Designing a minibinder for an Hpt domain-containing protein from Oceanospirillaceae

Target sequence: MGSMADHFDLESFEMLKDVMEDEFDELLTVYVKDSDQRLPTLHQALHESDATQLRELAHSFKGSSSNISAAPLAELCRQVEQAARDEQLHDLDVVLSQIDVEYAQVRALIQTLL

Starting binder sequence: DDLDVEISEDSLIVLLREYGLDDVSEDLKFLFAKFFIKLFTRYVKEAKGGKDPPLEFKAVFNEIKNIIRAEARR

The predicted pose of the binder on its target:
Amino acid sequence: MGSMADHFDLESFEMLKDVMEDEFDELLTVYVKDSDQRLPTLHQALHESDATQLRELAHSFKGSSSNISAAPLAELCRQVEQAARDEQLHDLDVVLSQIDVEYAQVRALIQTLL
Amino acid sequence: DDLDVEISEDSLIVLLREYGLDDVSEDLKFLFAKFFIKLFTRYVKEAKGGKDPPLEFKAVFNEIKNIIRAEARR
Repeated sequence: MGSMADHFDLESFEMLKDVMEDEFDELLTVYVKDSDQRLPTLHQALHESDATQLRELAHSFKGSSSNISAAPLAELCRQVEQAARDEQLHDLDVVLSQIDVEYAQVRALIQTLL
Repeated sequence: DDLDVEISEDSLIVLLREYGLDDVSEDLKFLFAKFFIKLFTRYVKEAKGGKDPPLEFKAVFNEIKNIIRAEARR
């Protein structure tokens, strides 16, 4: 089983769980639903070389991921956001592939908690 | 106390924008707004200001304080 500690800041994640109580499962469920729809649009924005949309999508994915304590995923999103801000899109297909892999791990771990 | 003030919808919108949450789904925005308010209550009101939040939430904590102080001036 993939380790939570490899993909989440455990202290922050346990705080989120403790604070949200009976709404924690719903938060994770809605995060997955939002992210499942966002990830294809991130890829489409890169395909279209739309740096503005890429930056905005990455910014929001970074925000939601960091707030559920998915720190490695949030860092990858930060890299996309920064590269899009700088209009340096040439290497982002690699970073988006890394996001695909990391999100799959985050998603699988979340599903085990639900 | 300045910590007894209810946070307005407009102030929540500002907070969500600062943490990258203004463009996520409406249901997700609402749940994260609840998280931020509950977090603030846990670490400021219940701990009498004596407990530090986890480091990564320190900025959101301080921004909620600023919002509450601004609401109290109204």

Every structure and binding outcome here comes from computation, not measurement.

The first candidate puts alanine in place of the binder's Leu21, glycine in place of Leu28 and asparagine in place of Phe32. The original residues cover the target's Gly63 and Ser64; Val30, Tyr31 and Asp34; and Leu27, Ser64, Asn67 and Ile68, respectively. What is this likely to do to binding?

Prediction: Diminish it greatly. No reliable complex emerges, probably because so much nonpolar surface is removed.

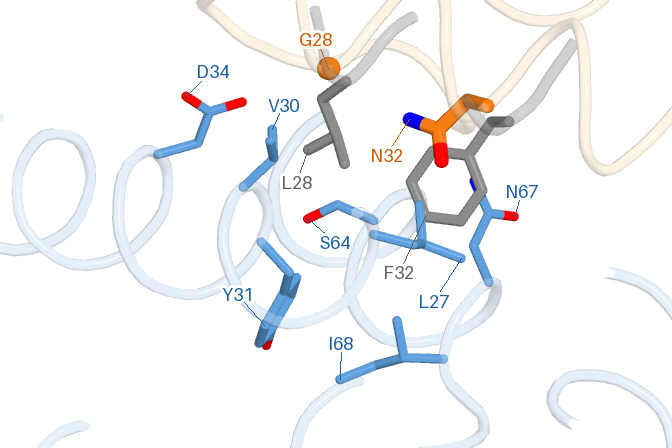
Asn32 and Gly28 near the target's Leu27, Tyr31 and Ile68, with old side chains gray, new ones orange and target residues blue. These views use one predicted model apiece and draw its polar contacts as dashes; some don't hold up in repeat predictions, and the text doesn't count them.

Lysine replaces Arg17, which grazes the target's His59, and phenylalanine replaces Leu28, which rests on its Val30, Tyr31 and Asp34. True or false: this candidate no longer binds as well as the running best, still the starting design.

Prediction: True, it binds far less well. Its placement is uncertain; the ring may be too bulky for leucine's site.

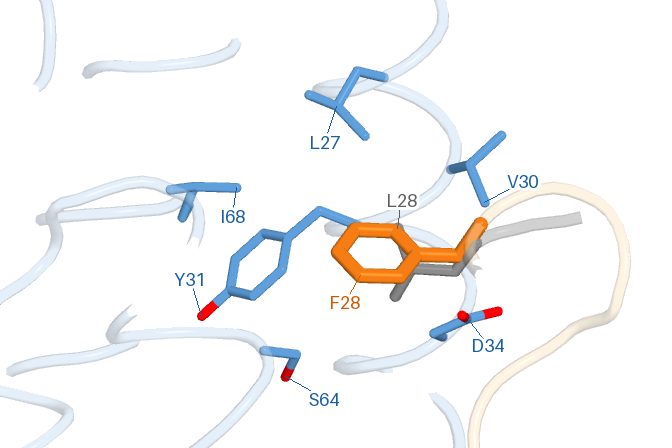
Phe28 near the target's Val30, Tyr31 and Asp34.

Suppose isoleucine replaces Phe35, which lies on the target's Leu16, Val19 and Met20, and glutamate replaces Arg42, salt-bridged to its Asp18. Would this be a poorer binder?

Prediction: Yes, a poorer one. Ile35 trades the target's Val19 for Leu27, Glu42 finds no partner, and the binder's Leu39 and Tyr43 leave the target's Met15. Reversing the charge near an aspartate plausibly contributes.

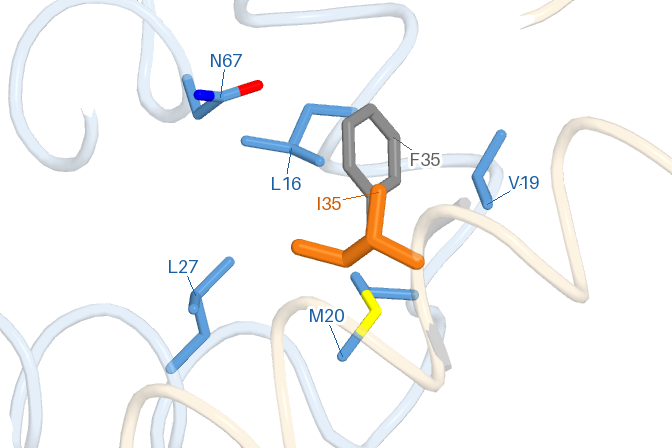
Ile35 near the target's Leu16, Met20 and Leu27.

Take serine in place of Leu21, tryptophan in place of Asp27 and asparagine in place of Leu31. These positions touch the target's Gly63 and Ser64; Val30; and Glu26, Leu27 and Val30, respectively. Is there any binding benefit?

Prediction: None, the set is a major liability. No dependable arrangement appears, perhaps because small polar groups cannot replace the leucines' packing.

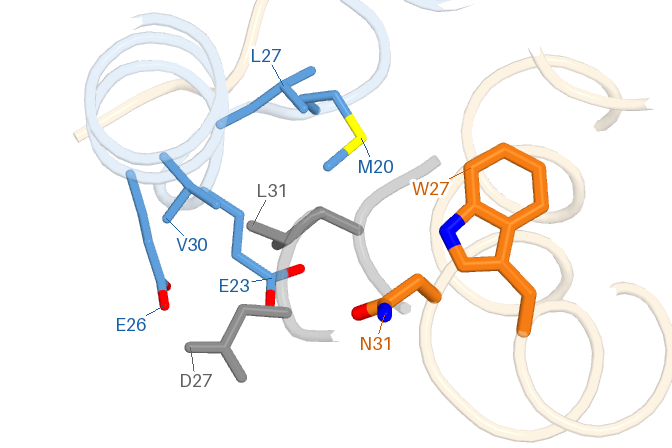
Asn31 and Trp27 overlaid on the earlier pose, near the target's Glu26, Leu27 and Val30.

Threonine replaces Gly20, which skims the target's His59 and Ser60; methionine replaces Phe32, seated among its Leu27, Ser64, Asn67 and Ile68; and leucine replaces Phe57, against its Ser12. How would the interaction change?

Prediction: It would weaken. Thr20 meets the target's His59, but Met32 keeps only Leu27 and Asn67, and the binder's Leu57 and Leu21 disengage. A flexible chain may fill the ring's site less completely.

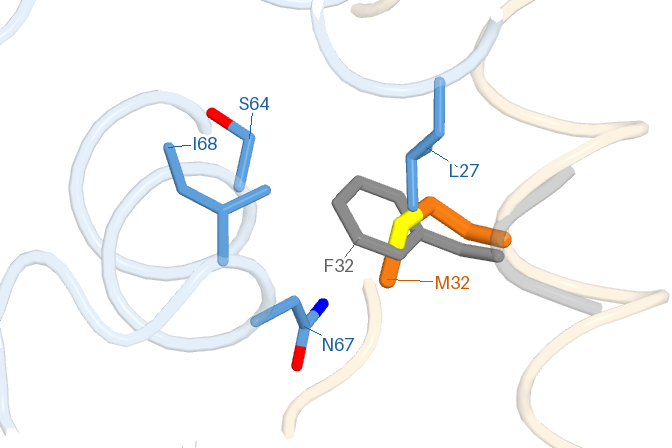
Met32 near the target's Leu27, Ser64, Asn67 and Ile68.

Isoleucine replaces both Leu28, beside the target's Tyr31, and Arg42, paired with its Asp18. Leucine replaces Glu56, which hydrogen-bonds to the target's Ser12 but sits near its like-charged Asp9. What is the likely effect on binding?

Prediction: A steep decline, with no trustworthy pose. The lost polar bonds or isoleucine's different branching could be responsible.

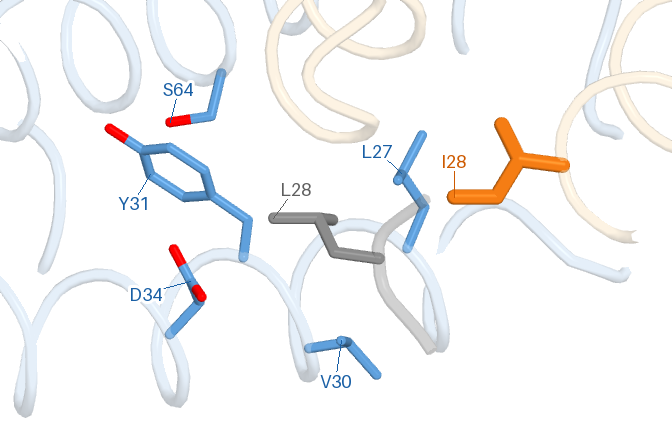
Ile28 overlaid on the earlier pose, near the target's Val30, Tyr31 and Asp34.

Glutamate replaces Leu31 and tyrosine replaces Phe32, both of which press on the target's Leu27. True or false: binding now falls short of the running best.

Prediction: True, by a wide margin. The complex cannot be placed with confidence. Glu31 would approach the target's acidic Glu23 and Glu26, and tyrosine's hydroxyl may be costly to bury.

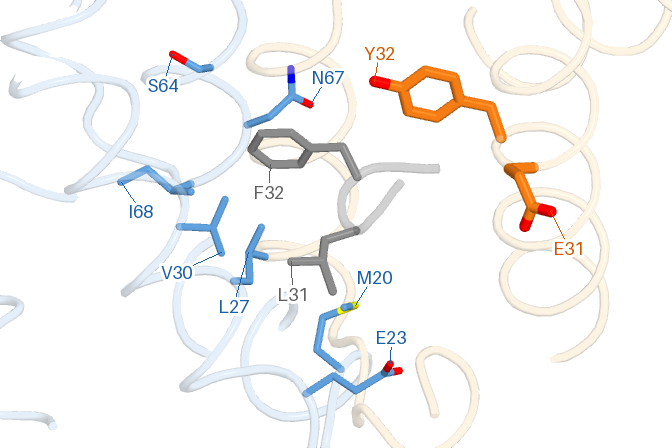
Glu31 and Tyr32 overlaid on the earlier pose, near the target's Glu23, Leu27 and Ile68.

Suppose leucine replaces Tyr19, which brushes the target's Gly63; asparagine replaces Lys38, which touches its Val19 and pairs with its Glu23; and tryptophan replaces Tyr43, on its Met15. Would binding suffer?

Prediction: No, it stays about as good. Leu19 and Asn38 make only glancing contact and Trp43 none, but new packing by the binder's Leu21, Val24 and Leu39 may compensate. The mutations are not kept.

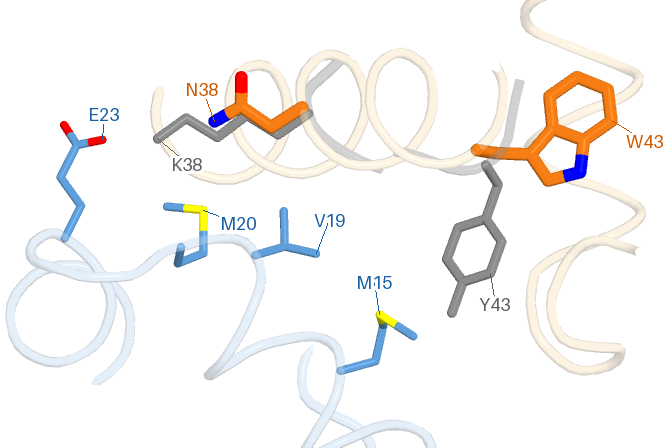
Asn38 and Trp43 near the target's Met15, Val19 and Glu23.

Consider phenylalanine in place of Lys38, partner to the target's Glu23, and aspartate in place of Glu56, bonded to its Ser12. Does binding benefit?

Prediction: No, it suffers badly, and no convincing complex forms. Asparagine at 38 was tolerated, so the ring's bulk or the shortened acid at 56 may matter more than the lost salt bridge.

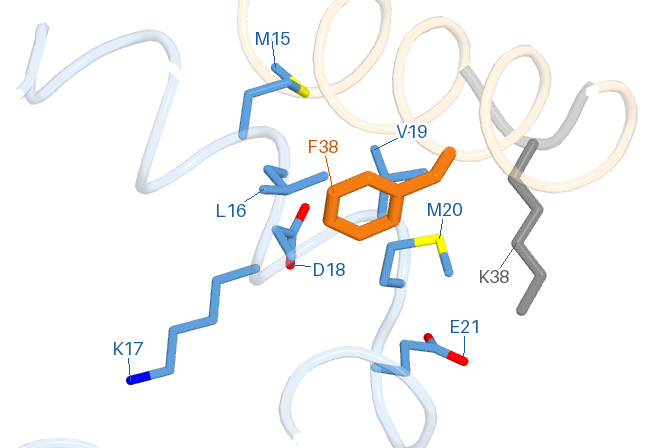
Phe38 overlaid on the earlier pose, near the target's Asp18, Val19 and Met20.

Phenylalanine replaces Tyr19, just reaching the target's Gly63; tyrosine replaces Val24, lightly touching its Asp34, Arg38, Ser60 and Ser64; and methionine replaces Leu31, on its Glu26, Leu27 and Val30. What happens to the interaction?

Prediction: It weakens. Met31 keeps leucine's partners and Tyr24 settles on the target's serines, while the binder's Leu21 leaves the target's Gly63 and Tyr43 leaves Met15. These shifts do not clearly explain the decline.

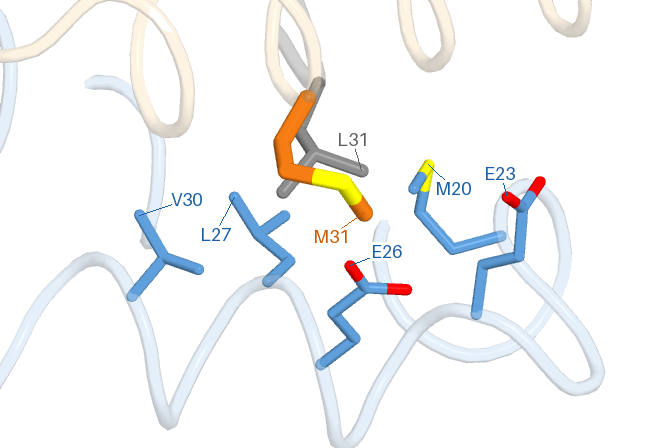
Met31 near the target's Glu26, Leu27 and Val30.

Leucine replaces Asp22, which has no stable contact; asparagine replaces Pro54, on the target's Met15; and lysine replaces Glu56, near its Asp9 and Ser12. What is this likely to do to binding?

Prediction: Enhance it, making this the running best. Leu22 and Asn54 hold no lasting contacts, while Lys56 lies along the target's Glu11, Ser12 and Met15. Relief of repulsion near this acidic patch is a plausible cause.

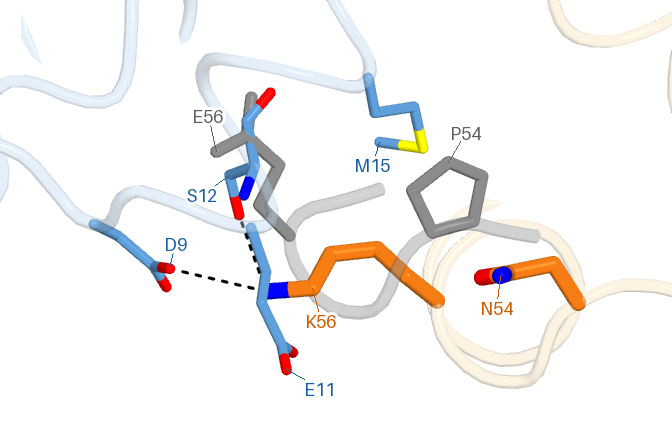
Lys56 and Asn54 near the target's Asp9, Glu11, Ser12 and Met15, with the old binder overlaid on the new pose.

Proline replaces Tyr19 and asparagine replaces Val24, both only lightly engaged, while leucine replaces Lys38, which contacts the target's Val19, Met20 and Glu23. True or false: this binds less well than the running best.

Prediction: True, much less well. No pose is credible. Proline may distort the end of the binder's first helix, and leucine cannot pair with an acid.

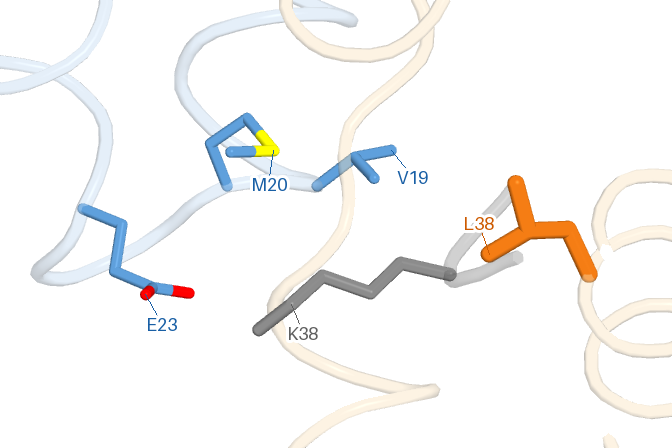
Leu38 overlaid on the earlier pose, near the target's Val19, Met20 and Glu23.

Suppose phenylalanine replaces both Leu21, on the target's Gly63 and Ser64, and Asp23, whose backbone bonds to its Arg38, while arginine replaces Lys56, along its Glu11, Ser12 and Met15. Would the binder be poorer?

Prediction: Yes, far poorer. Phe23 keeps its backbone bond and adds the target's Glu56 and Leu57, but Phe21 loses Ser64. The binder's Arg56 detaches, and its Gly20 drops a hydrogen bond to the target's His59. The rings may unsettle the loop.

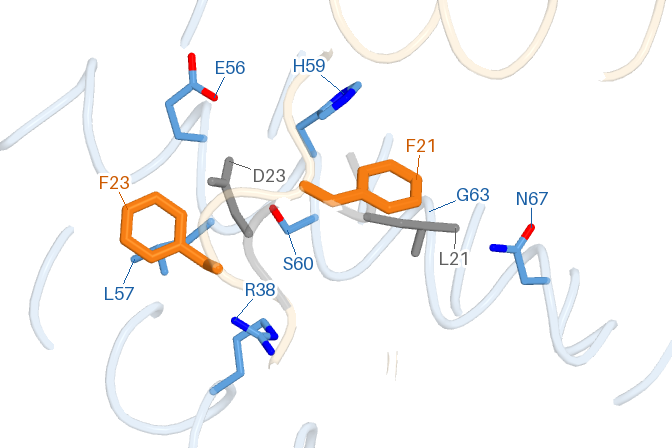
Phe23 and Phe21 near the target's Arg38, Glu56, Leu57 and Gly63.

Methionine replaces Gly20, whose backbone bonds to the target's His59 and Ser60. Alanine replaces Asp27 and phenylalanine replaces Leu31, both on its Val30. Any gain in binding?

Prediction: None, the set is a liability. Ala27 holds its contact and Phe31 adds the target's Glu23, but Met20 and Leu21 in the binder's loop come away. Glycine may permit a turn that larger residues resist.

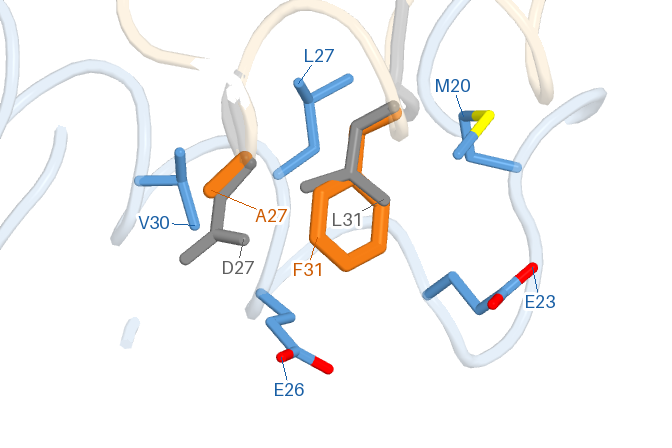
Phe31 and Ala27 near the target's Glu23, Leu27 and Val30.

Glutamate replaces Asp27, against the target's Val30. Aspartate replaces Glu9 and leucine replaces Ile64, neither in steady contact. How would the interaction change?

Prediction: It would strengthen, and this becomes the running best. The binder's Asp9 and Leu64 remain unengaged, while Glu27 keeps the target's Val30 and forms a salt bridge with its Lys33, probably through longer reach. The binder's Glu18 also gains a backbone bond to the target's His59.

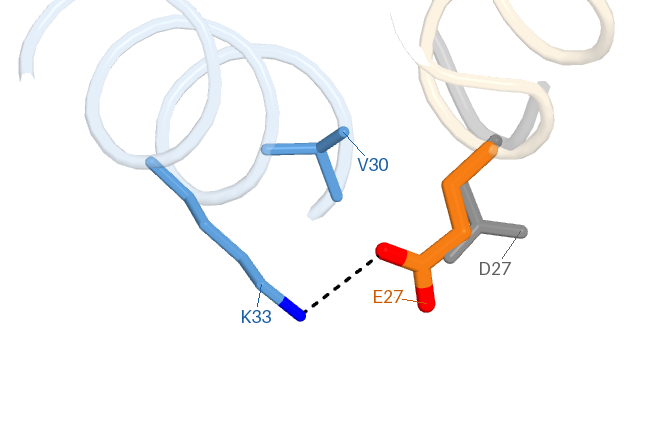
Glu27 near the target's Val30 and Lys33.

Tryptophan replaces Phe35, on the target's Leu16, Val19 and Met20; valine replaces Phe36, on its Asn67; and arginine replaces Lys56, now salt-bridged to its Asp9. What should this do to binding?

Prediction: Diminish it sharply. Trp35 adds the target's Asn67, but Val36 and Arg56 lose touch, and the backbone bonds from the binder's Glu18 and Gly20 vanish. The larger ring may wedge the binder out of position.

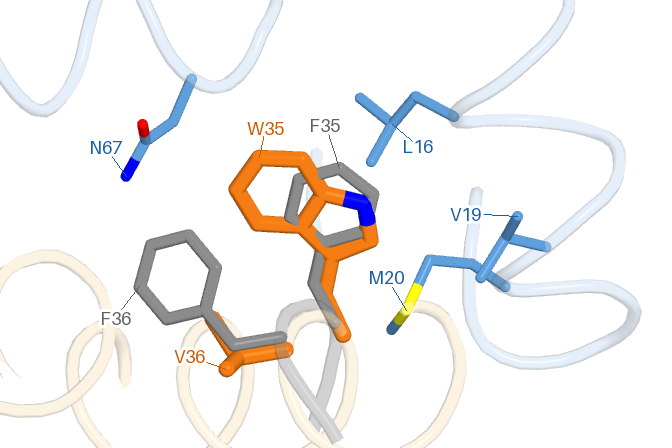
Trp35 and Val36 near the target's Leu16, Val19, Met20 and Asn67.

Methionine replaces Phe35, over the target's Leu16, Val19 and Met20, and isoleucine replaces Leu39, on its Met15. True or false: this no longer matches the running best in binding.

Prediction: False, it binds better and takes over as the running best. Met35 contacts the target's Leu16, Met20 and Asn67, while Ile39 only skims Leu16 and Val19. An unbranched, flexible chain may fit here better than rings or isoleucine, though either mutation could be responsible.

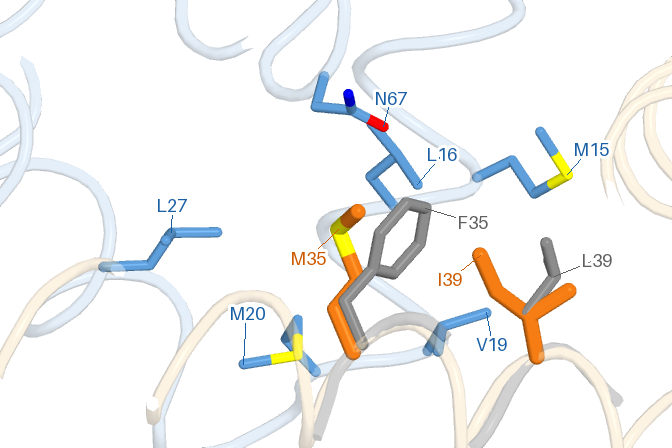
Met35 and Ile39 near the target's Leu16, Val19, Met20 and Asn67.

Suppose tyrosine replaces Phe40, which makes no steady contact, and histidine replaces Arg42, which grips the target's Asp18 and rests on its Val19. Would binding be poorer?

Prediction: Yes, much poorer. Neither new residue engages, and the binder's backbone bonds to the target's His59 and Ser60 disappear. Histidine, shorter and mostly neutral, probably cannot stand in for arginine.

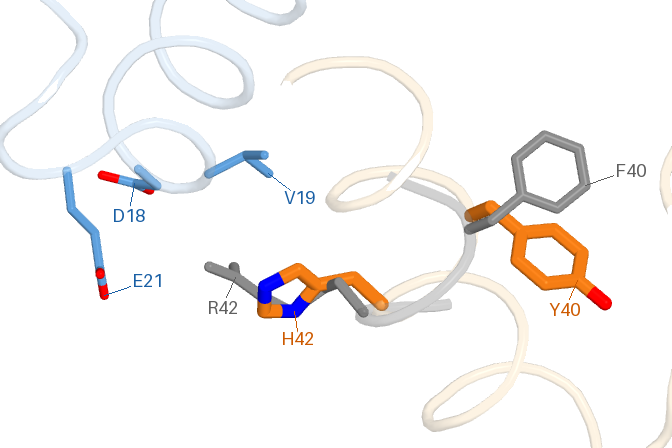
His42 and Tyr40 with the target's Asp18, Val19 and Glu21.

The best design overall carries Asp9, Leu22, Glu27, Met35, Ile39, Asn54, Lys56 and Leu64. It has a confidently modelled interface and is predicted to bind far better than the start.

Final binder sequence: DDLDVEISDDSLIVLLREYGLLDVSEELKFLFAKMFIKIFTRYVKEAKGGKDPNLKFKAVFNELKNIIRAEARR

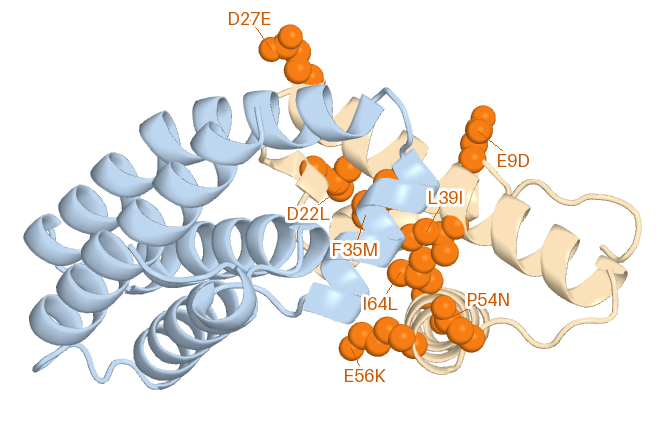
The final complex, with the target pale blue, the binder pale orange and side chains that differ from the start as orange spheres.

The predictions favor a nonpolar core on the binder's second helix: Leu28, Leu31 and Phe32 over the target's Leu27, Val30, Tyr31 and Ile68, with Met35 on its Leu16 and Met20 and Phe36 on its Asn67. Around this core they favor long, complementary charges: the binder's Glu27 for the target's Lys33, Lys34 and Lys38 for Glu23, Arg42 for Asp18, and Lys56 for Asp9. In the binder's loop, they favor Gly20 and Leu21, with backbone bonds from positions 20, 23 and 25 reaching the target's His59, Ser60, Arg38 and Asp34.

They disfavor polar residues in the core, added bulk at binder positions 20, 21, 28 and 35, nonpolar residues at 38, loss of Arg42, and acids or arginine at 56. Because the mutations always come in groups, each preference remains an inference.